Design review of a nanobody against a streptococcal DegV family protein

The target was a DegV family protein from Streptococcus, possibly a single domain of it.

Target sequence: MTKNKIVTDSSITIEPQVVEDLEITIVPLSVMVDGVVYSDADLKEGEFLHLMQSSKNLPKTSQPPVGVFAEIFETLGETADKIISIHMSHALSGTVEAARQGATLANVDVTVIDSSFTDQALKFQVVEAAKLAKEGADF

Starting nanobody, numbered sequentially along the chain: DVQLVESGGGVVQPGGSLRLSCVASGYKVSGLSLGWYRQAPGKEREKVAHIFIVGNKEYADSAKGRFTISRDESKNTVYLQMNSLRPEDTAAYYCRALNVDSRERYWGQGTLVTVSS

Backbone model:
Amino acid sequence: MTKNKIVTDSSITIEPQVVEDLEITIVPLSVMVDGVVYSDADLKEGEFLHLMQSSKNLPKTSQPPVGVFAEIFETLGETADKIISIHMSHALSGTVEAARQGATLANVDVTVIDSSFTDQALKFQVVEAAKLAKEGADF
Amino acid sequence: DVQLVESGGGVVQPGGSLRLSCVASGYKVSGLSLGWYRQAPGKEREKVAHIFIVGNKEYADSAKGRFTISRDESKNTVYLQMNSLRPEDTAAYYCRALNVDSRERYWGQGTLVTVSS
Repeated sequence: MTKNKIVTDSSITIEPQVVEDLEITIVPLSVMVDGVVYSDADLKEGEFLHLMQSSKNLPKTSQPPVGVFAEIFETLGETADKIISIHMSHALSGTVEAARQGATLANVDVTVIDSSFTDQALKFQVVEAAKLAKEGADF
Repeated sequence: DVQLVESGGGVVQPGGSLRLSCVASGYKVSGLSLGWYRQAPGKEREKVAHIFIVGNKEYADSAKGRFTISRDESKNTVYLQMNSLRPEDTAAYYCRALNVDSRERYWGQGTLVTVSS
């Protein structure tokens, strides 16, 4: 049976149980405050608010670093037949392009998809892709 | 140069538990992509568990539900908690680190786990 891996970014609004059940890999966005970079996954709700209140500059969000995508794709590629990486609209973020560059750097065959959406609409596309992957569908 | 030293291996009965430790030196574990591999006699080395730099975790099918990978940045250590051990888990267990900036890979010397009655 074909082993396909589904990757997305943390702009998706999705239940943690669904992520676990469908074996979806979520790549956290980056947050920068006063020159210090944090992963979206590392910031708890109160910590982010505290950083915003104590910082002299507005926090910035950005796409995950290209190297993070390369690490994830290289490692998943050790055991996957296909990797499908689905991300928020390029109109909102450079995340899709960072994923494409990461796939090139890792030299792994990844299908990178611009979902044209974020949030709940991104969830729909990712969940459908993950269900097909569990059924052994070819991509 | 990164060095990895595994410990915590031993002999346990089926159904038992062990926790393996891998202490890193020369680099912080927060900058390493870390995994546990194992090699049984006469078999090829296989991935057991991995923790990505961003904290996501991956497990081999044989380990899901029984093994847990974690890291403690204050001790510069990555752990493998192994529960419900079976005779087929008998192997040498190795820690592997990938430095994502240099893309260099490092292996520990291994720690032996034997599951037998």

All structures and binding effects here were computed, and only experiments could confirm them.

In the mutant with S33R, F52Y and E58S, the predicted interaction with the target was weakened. The binder's S33 had hydrogen-bonded to target E71, its F52 had rested against the target's helical E71, I72, T75 and L76, and its E58 had formed a salt bridge with target K5. The mutant could not be placed reliably, so its contacts were unknown. Crowding or the removed charge may have contributed.

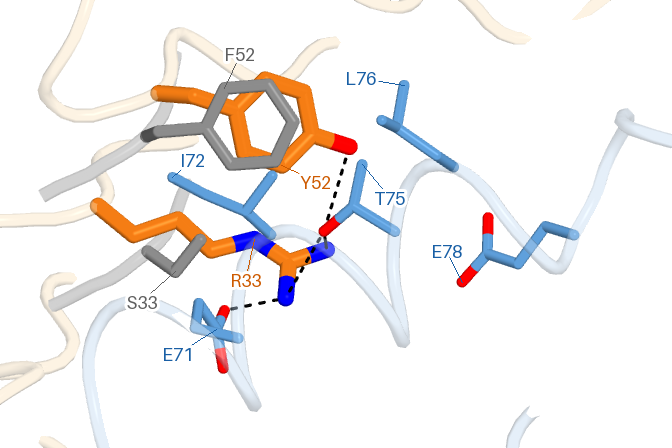
F52Y and S33R near target E71, I72, T75, L76 and E78, with old side chains gray, new ones orange and target residues blue. Throughout, dashed lines are the polar contacts of just the one model drawn; only those that persist from model to model count as bonds in the text.

Computationally, the binder carrying I53L, N56R and E58N in CDR2 bound less well than the incumbent, still the starting design. Binder I53 had touched target E71 and hydrogen-bonded to it through its own backbone, while binder N56 had bonded to the backbone of target I26. No dependable pose emerged. Adding a positive charge and removing a negative one near target K5 was a plausible liability.

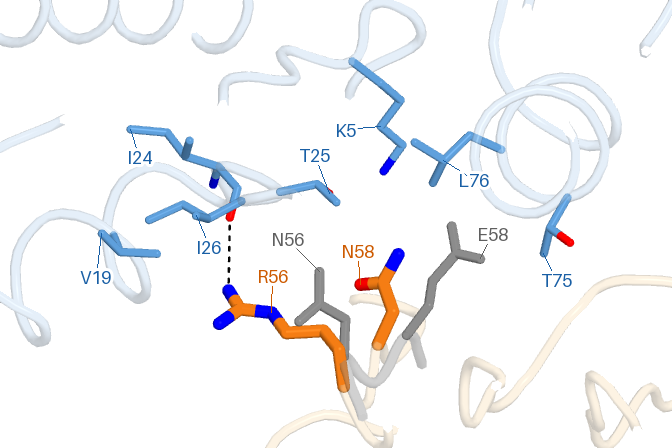
N56R and E58N beside target K5, T25, I26, T75 and L76.

With S33G, H50Y, E58D and V100I, the binder's modelled hold on the target was much stronger, and this mutant became the incumbent. Binder Y50 kept the histidine's contact with target T75 and also lay against target E71, supplying a hydrogen bond where G33 had given one up. The shorter D58 retained the salt bridge to target K5 and met L76, while I100 in CDR3 added target G67 to its E71 contact.

The binder's unchanged Y37, L98 and R103 also settled against target E78, E71 and L105, respectively. A closer overall fit seemed the likely explanation, though no single change could be credited.

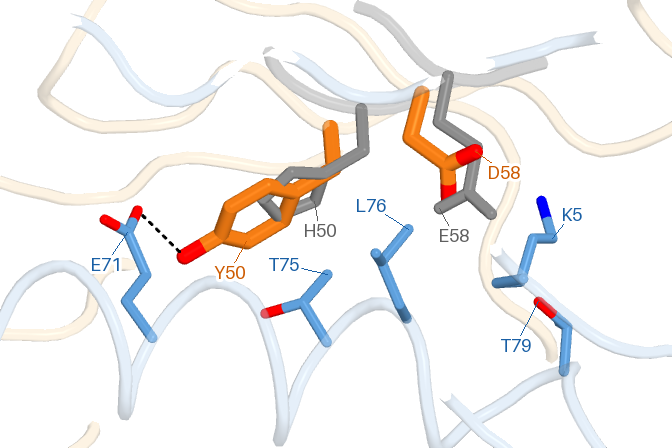
E58D and H50Y with target K5, E71, T75, L76 and T79.

The complex formed with the I53H, V54W, D58F and R105K mutant was predicted to be far looser than the incumbent's, and its geometry was uncertain. Binder I53 had lain against target E71, and V54 against P28 and V68, where larger rings may not have fitted. Phenylalanine could not replace D58's salt bridge to target K5, although lysine kept the charge with which binder R105 had engaged target E74.

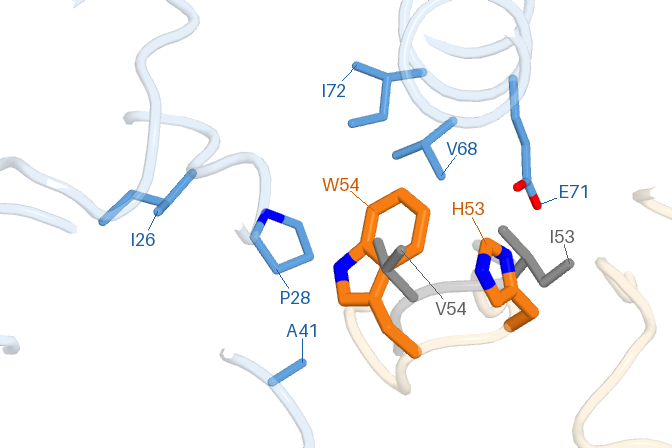
V54W and I53H among target I26, P28, V68, E71 and I72.

Swapping in G33H, Y50Q and I53N left a much weaker binder in the prediction, with no trustworthy placement. All three positions had bordered target E71, with G33 in CDR1 only grazing it. Histidine may have crowded that spot, while glutamine and asparagine offered less nonpolar surface than the binder's Y50 and I53.

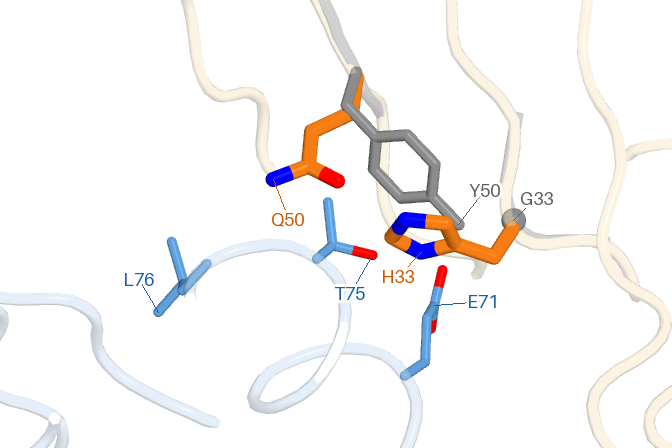
Y50Q and G33H laid onto the earlier design's pose, near target E71, T75 and L76.

What G33P, I51M, R103G and R105S did was sharply reduce predicted binding. The binder's G33 and I51 had only brushed target E71, but both CDR3 arginines had paired with target E74, and R103 had also touched L105. With no reliable pose to inspect, the causes could only be inferred: fewer positive charges facing an acidic helix, or a backbone constrained by proline.

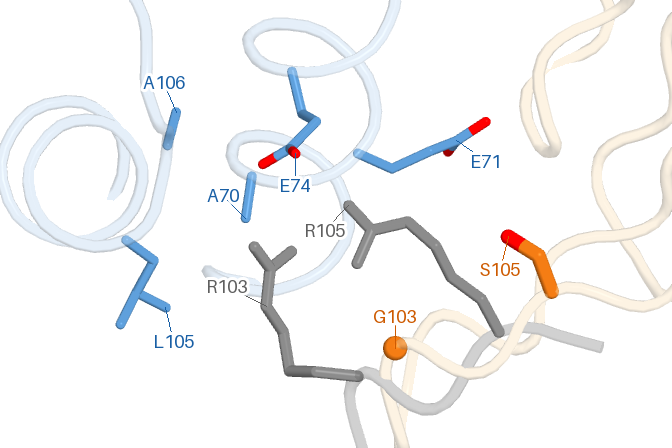
R103G and R105S with target A70, E71, E74, L105 and A106.

In the Y50V, F52Y, D58Y and L98Y mutant, the computed interaction was greatly weakened, and the binder found no convincing position. Valine could not make binder Y50's hydrogen bond to target E71, nor could tyrosine make D58's salt bridge to target K5. The other new tyrosines added bulk and hydroxyl groups where the binder's F52 and L98 had already met the helix.

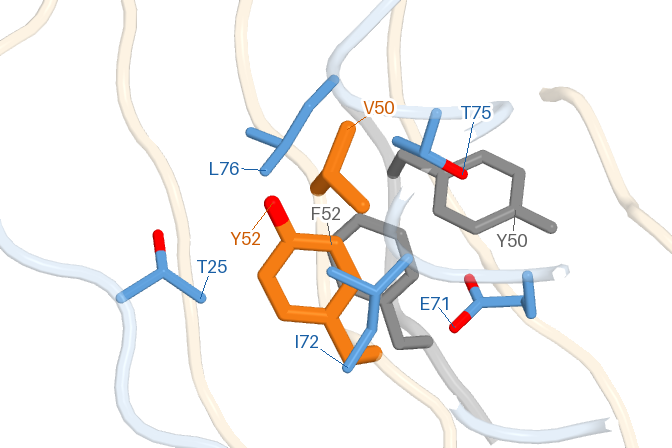
F52Y and Y50V near target T25, E71, I72, T75 and L76.

Computationally, the binder bearing Y50S, F52D and I100Y compared unfavorably with the incumbent. Binder S50 lost target E71 and scarcely reached T75, D52 kept only target I72, and Y100 touched target E71 but not G67. The neighboring I53 and V54 also let go of target E71 and V68, respectively. New contacts at the edges, including a hydrogen bond from binder D58 to target T79, apparently could not make up for removing the central aromatic rings.

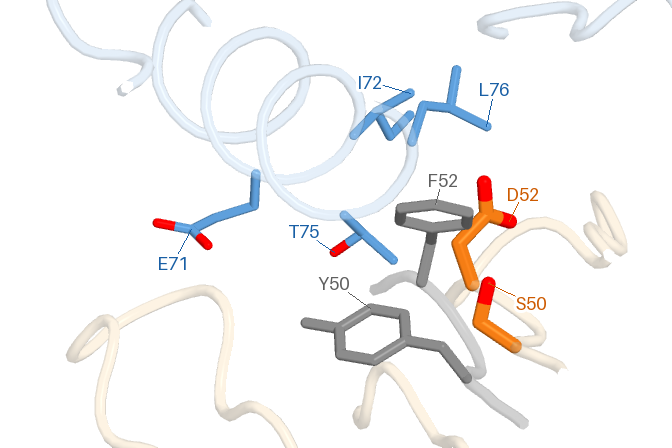
F52D and Y50S against target E71, I72, T75 and L76.

With Y50R, N56V and R103H, the predicted hold was far weaker, and the arrangement of the complex was unresolved. The changes removed the binder's Y50 ring from target E71 and T75, N56's hydrogen bond to target I26, and the arginine that had reached target E74 and L105. A flexible arginine may have been a poor substitute for the ring, even near acidic residues.

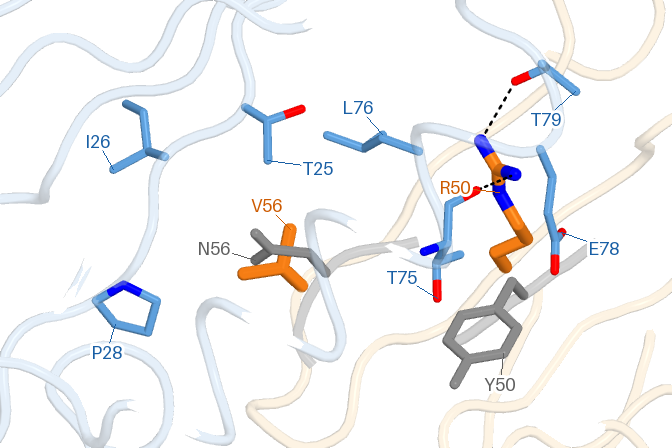
Y50R and N56V with target T25, I26, P28, T75, L76 and E78.

The complex formed with the N56I, K57T and L98W mutant was predicted to be tighter, making this the new incumbent. Binder I56 traded the hydrogen bond to target I26 for nonpolar contact with P28. In CDR3, W98 still lay against target E71 and added a hydrogen bond to E74, as its ring NH allowed, while binder I100 lost touch with E71. Position 57 made no lasting contact before or after, so I56 and W98 were the likelier contributors.

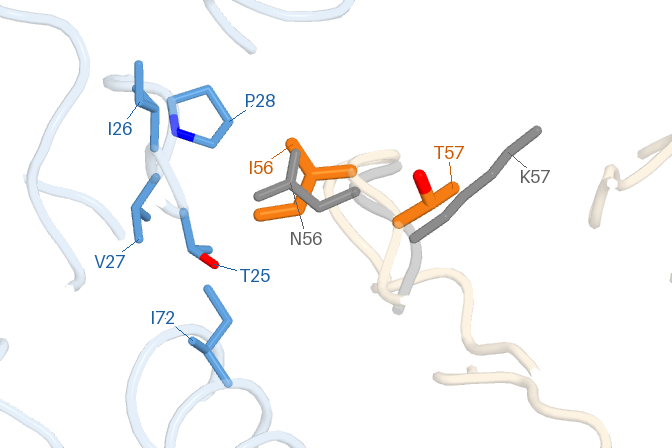
N56I and K57T beside target T25, I26, V27, P28 and I72.

Swapping in I51Y, I53V and I56P gave a weaker binder in the model. Locally little moved: binder Y51 still grazed target E71, V53 kept its backbone bond and contact there, and P56 stayed against target P28. Farther off, binder I100 regained target E71, but framework K47 lost its salt bridge to target E78 and W98 its bond to target E74. Those losses may have mattered, though the local contacts did not explain them.

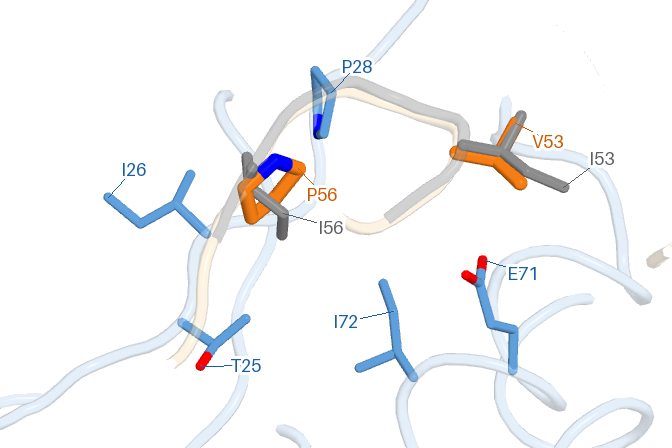
I56P and I53V with target T25, I26, P28, E71 and I72.

What K28T, Y50H and I56L did was leave predicted binding about as it was, so the incumbent stayed. Binder position 28 had no stable contact either way. H50 preserved the hydrogen bond to target E71 and the contact with T75, suggesting that histidine could serve in this setting. Binder L56 only skimmed target T25, I26, P28 and I72, while W98 picked up target A70.

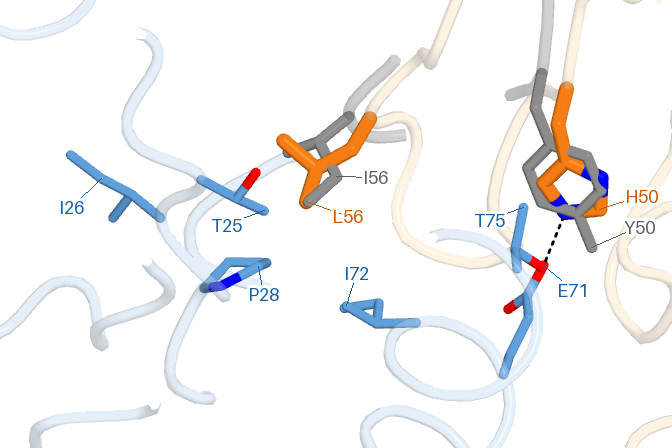
I56L and Y50H near target T25, I26, P28, E71, I72 and T75.

In the G33S, F52L and I53H mutant, the modelled interaction was severely weakened, and no credible pose remained. Leucine removed the binder ring that had spanned target E71, I72, T75 and L76, and histidine replaced the nonpolar I53 beside target E71. Serine had been accommodated at binder position 33 in the starting design, but might have competed for room with Y50 here.

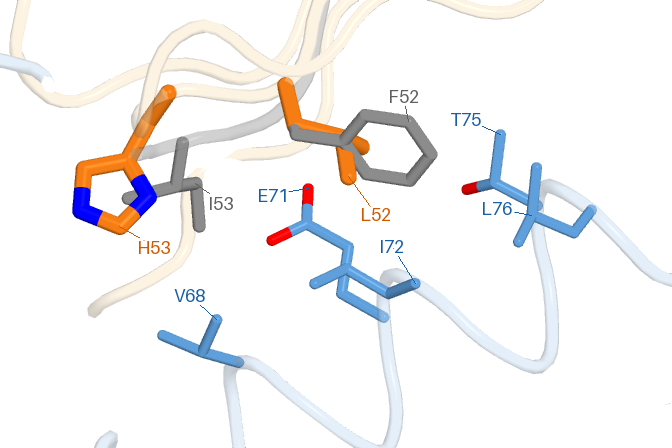
F52L and I53H among target V68, E71, I72, T75 and L76.

Computationally, the binder carrying S30G, F52M and W98F bound less favorably than the incumbent. Binder position 30 made no steady contact, and M52 reached the same target residues as phenylalanine had. F98 stayed against target E71 but could not hydrogen-bond to E74. That loss, or a poorer fit of the flexible methionine, may have outweighed gains elsewhere, including a new bond from binder K47 to target T75 and relief of the like-charge pairing between binder D61 and target E23.

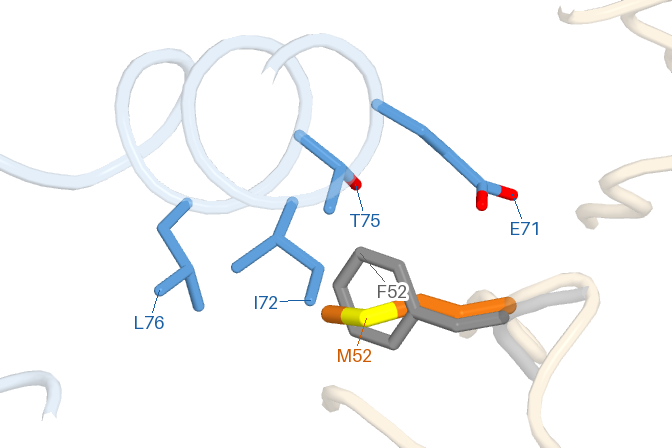
F52M against target E71, I72, T75 and L76.

With G33K, Y50S, F52Y and D58P, the binder's predicted hold was much weaker, and its position could not be established. Lysine added bulk beside target E71, serine removed the binder's ring there, and proline could not pair with target K5. F52Y again appeared in a mutant without a reliable pose, but had never been tested alone.

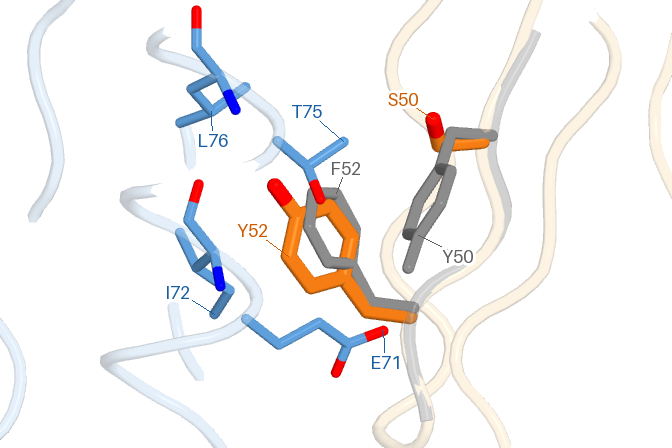
F52Y and Y50S laid onto the earlier design's pose, near target E71, I72, T75 and L76.

The best design overall combined S33G, H50Y, E58D and V100I with N56I, K57T and L98W. It was predicted to bind far better than the start, with moderate confidence in the modelled interface.

Final sequence: DVQLVESGGGVVQPGGSLRLSCVASGYKVSGLGLGWYRQAPGKEREKVAYIFIVGITDYADSAKGRFTISRDESKNTVYLQMNSLRPEDTAAYYCRAWNIDSRERYWGQGTLVTVSS

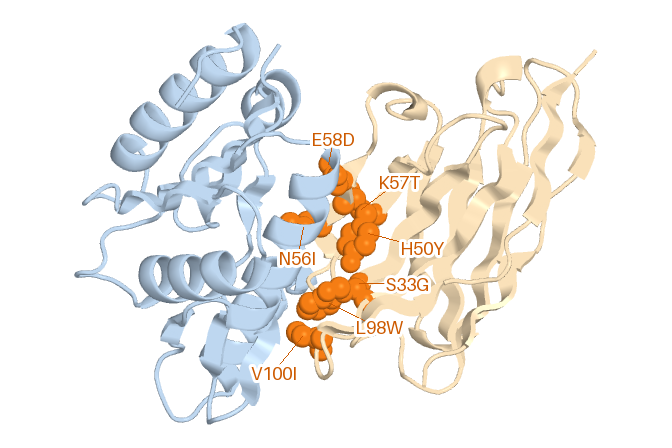
The final complex, with the target pale blue, the binder pale orange and side chains that differ from the start as orange spheres.

The predictions favored close coverage of the target helix around E71, I72, T75 and L76. On the binder, that meant phenylalanine at 52, a hydrogen-bonding ring such as tyrosine or histidine at 50, little bulk at 33, and isoleucine at 53 with its backbone bonded to target E71. The binder's aliphatic V54 and I56 suited target P28, I100 suited target G67, and W98 both covered target E71 and bonded to E74.

Around that center, the favored design matched charges: binder D58 with target K5, K47 and R96 with target E78, R105 with target E74, and K64 with target E23. Framework Y37 also bonded to target E78. The predictions argued against replacing F52, putting small residues at 50, enlarging 33 or 54, and removing the acid at 58 or the CDR3 arginines. Every mutant combined several changes, so these preferences remained inferences about individual positions.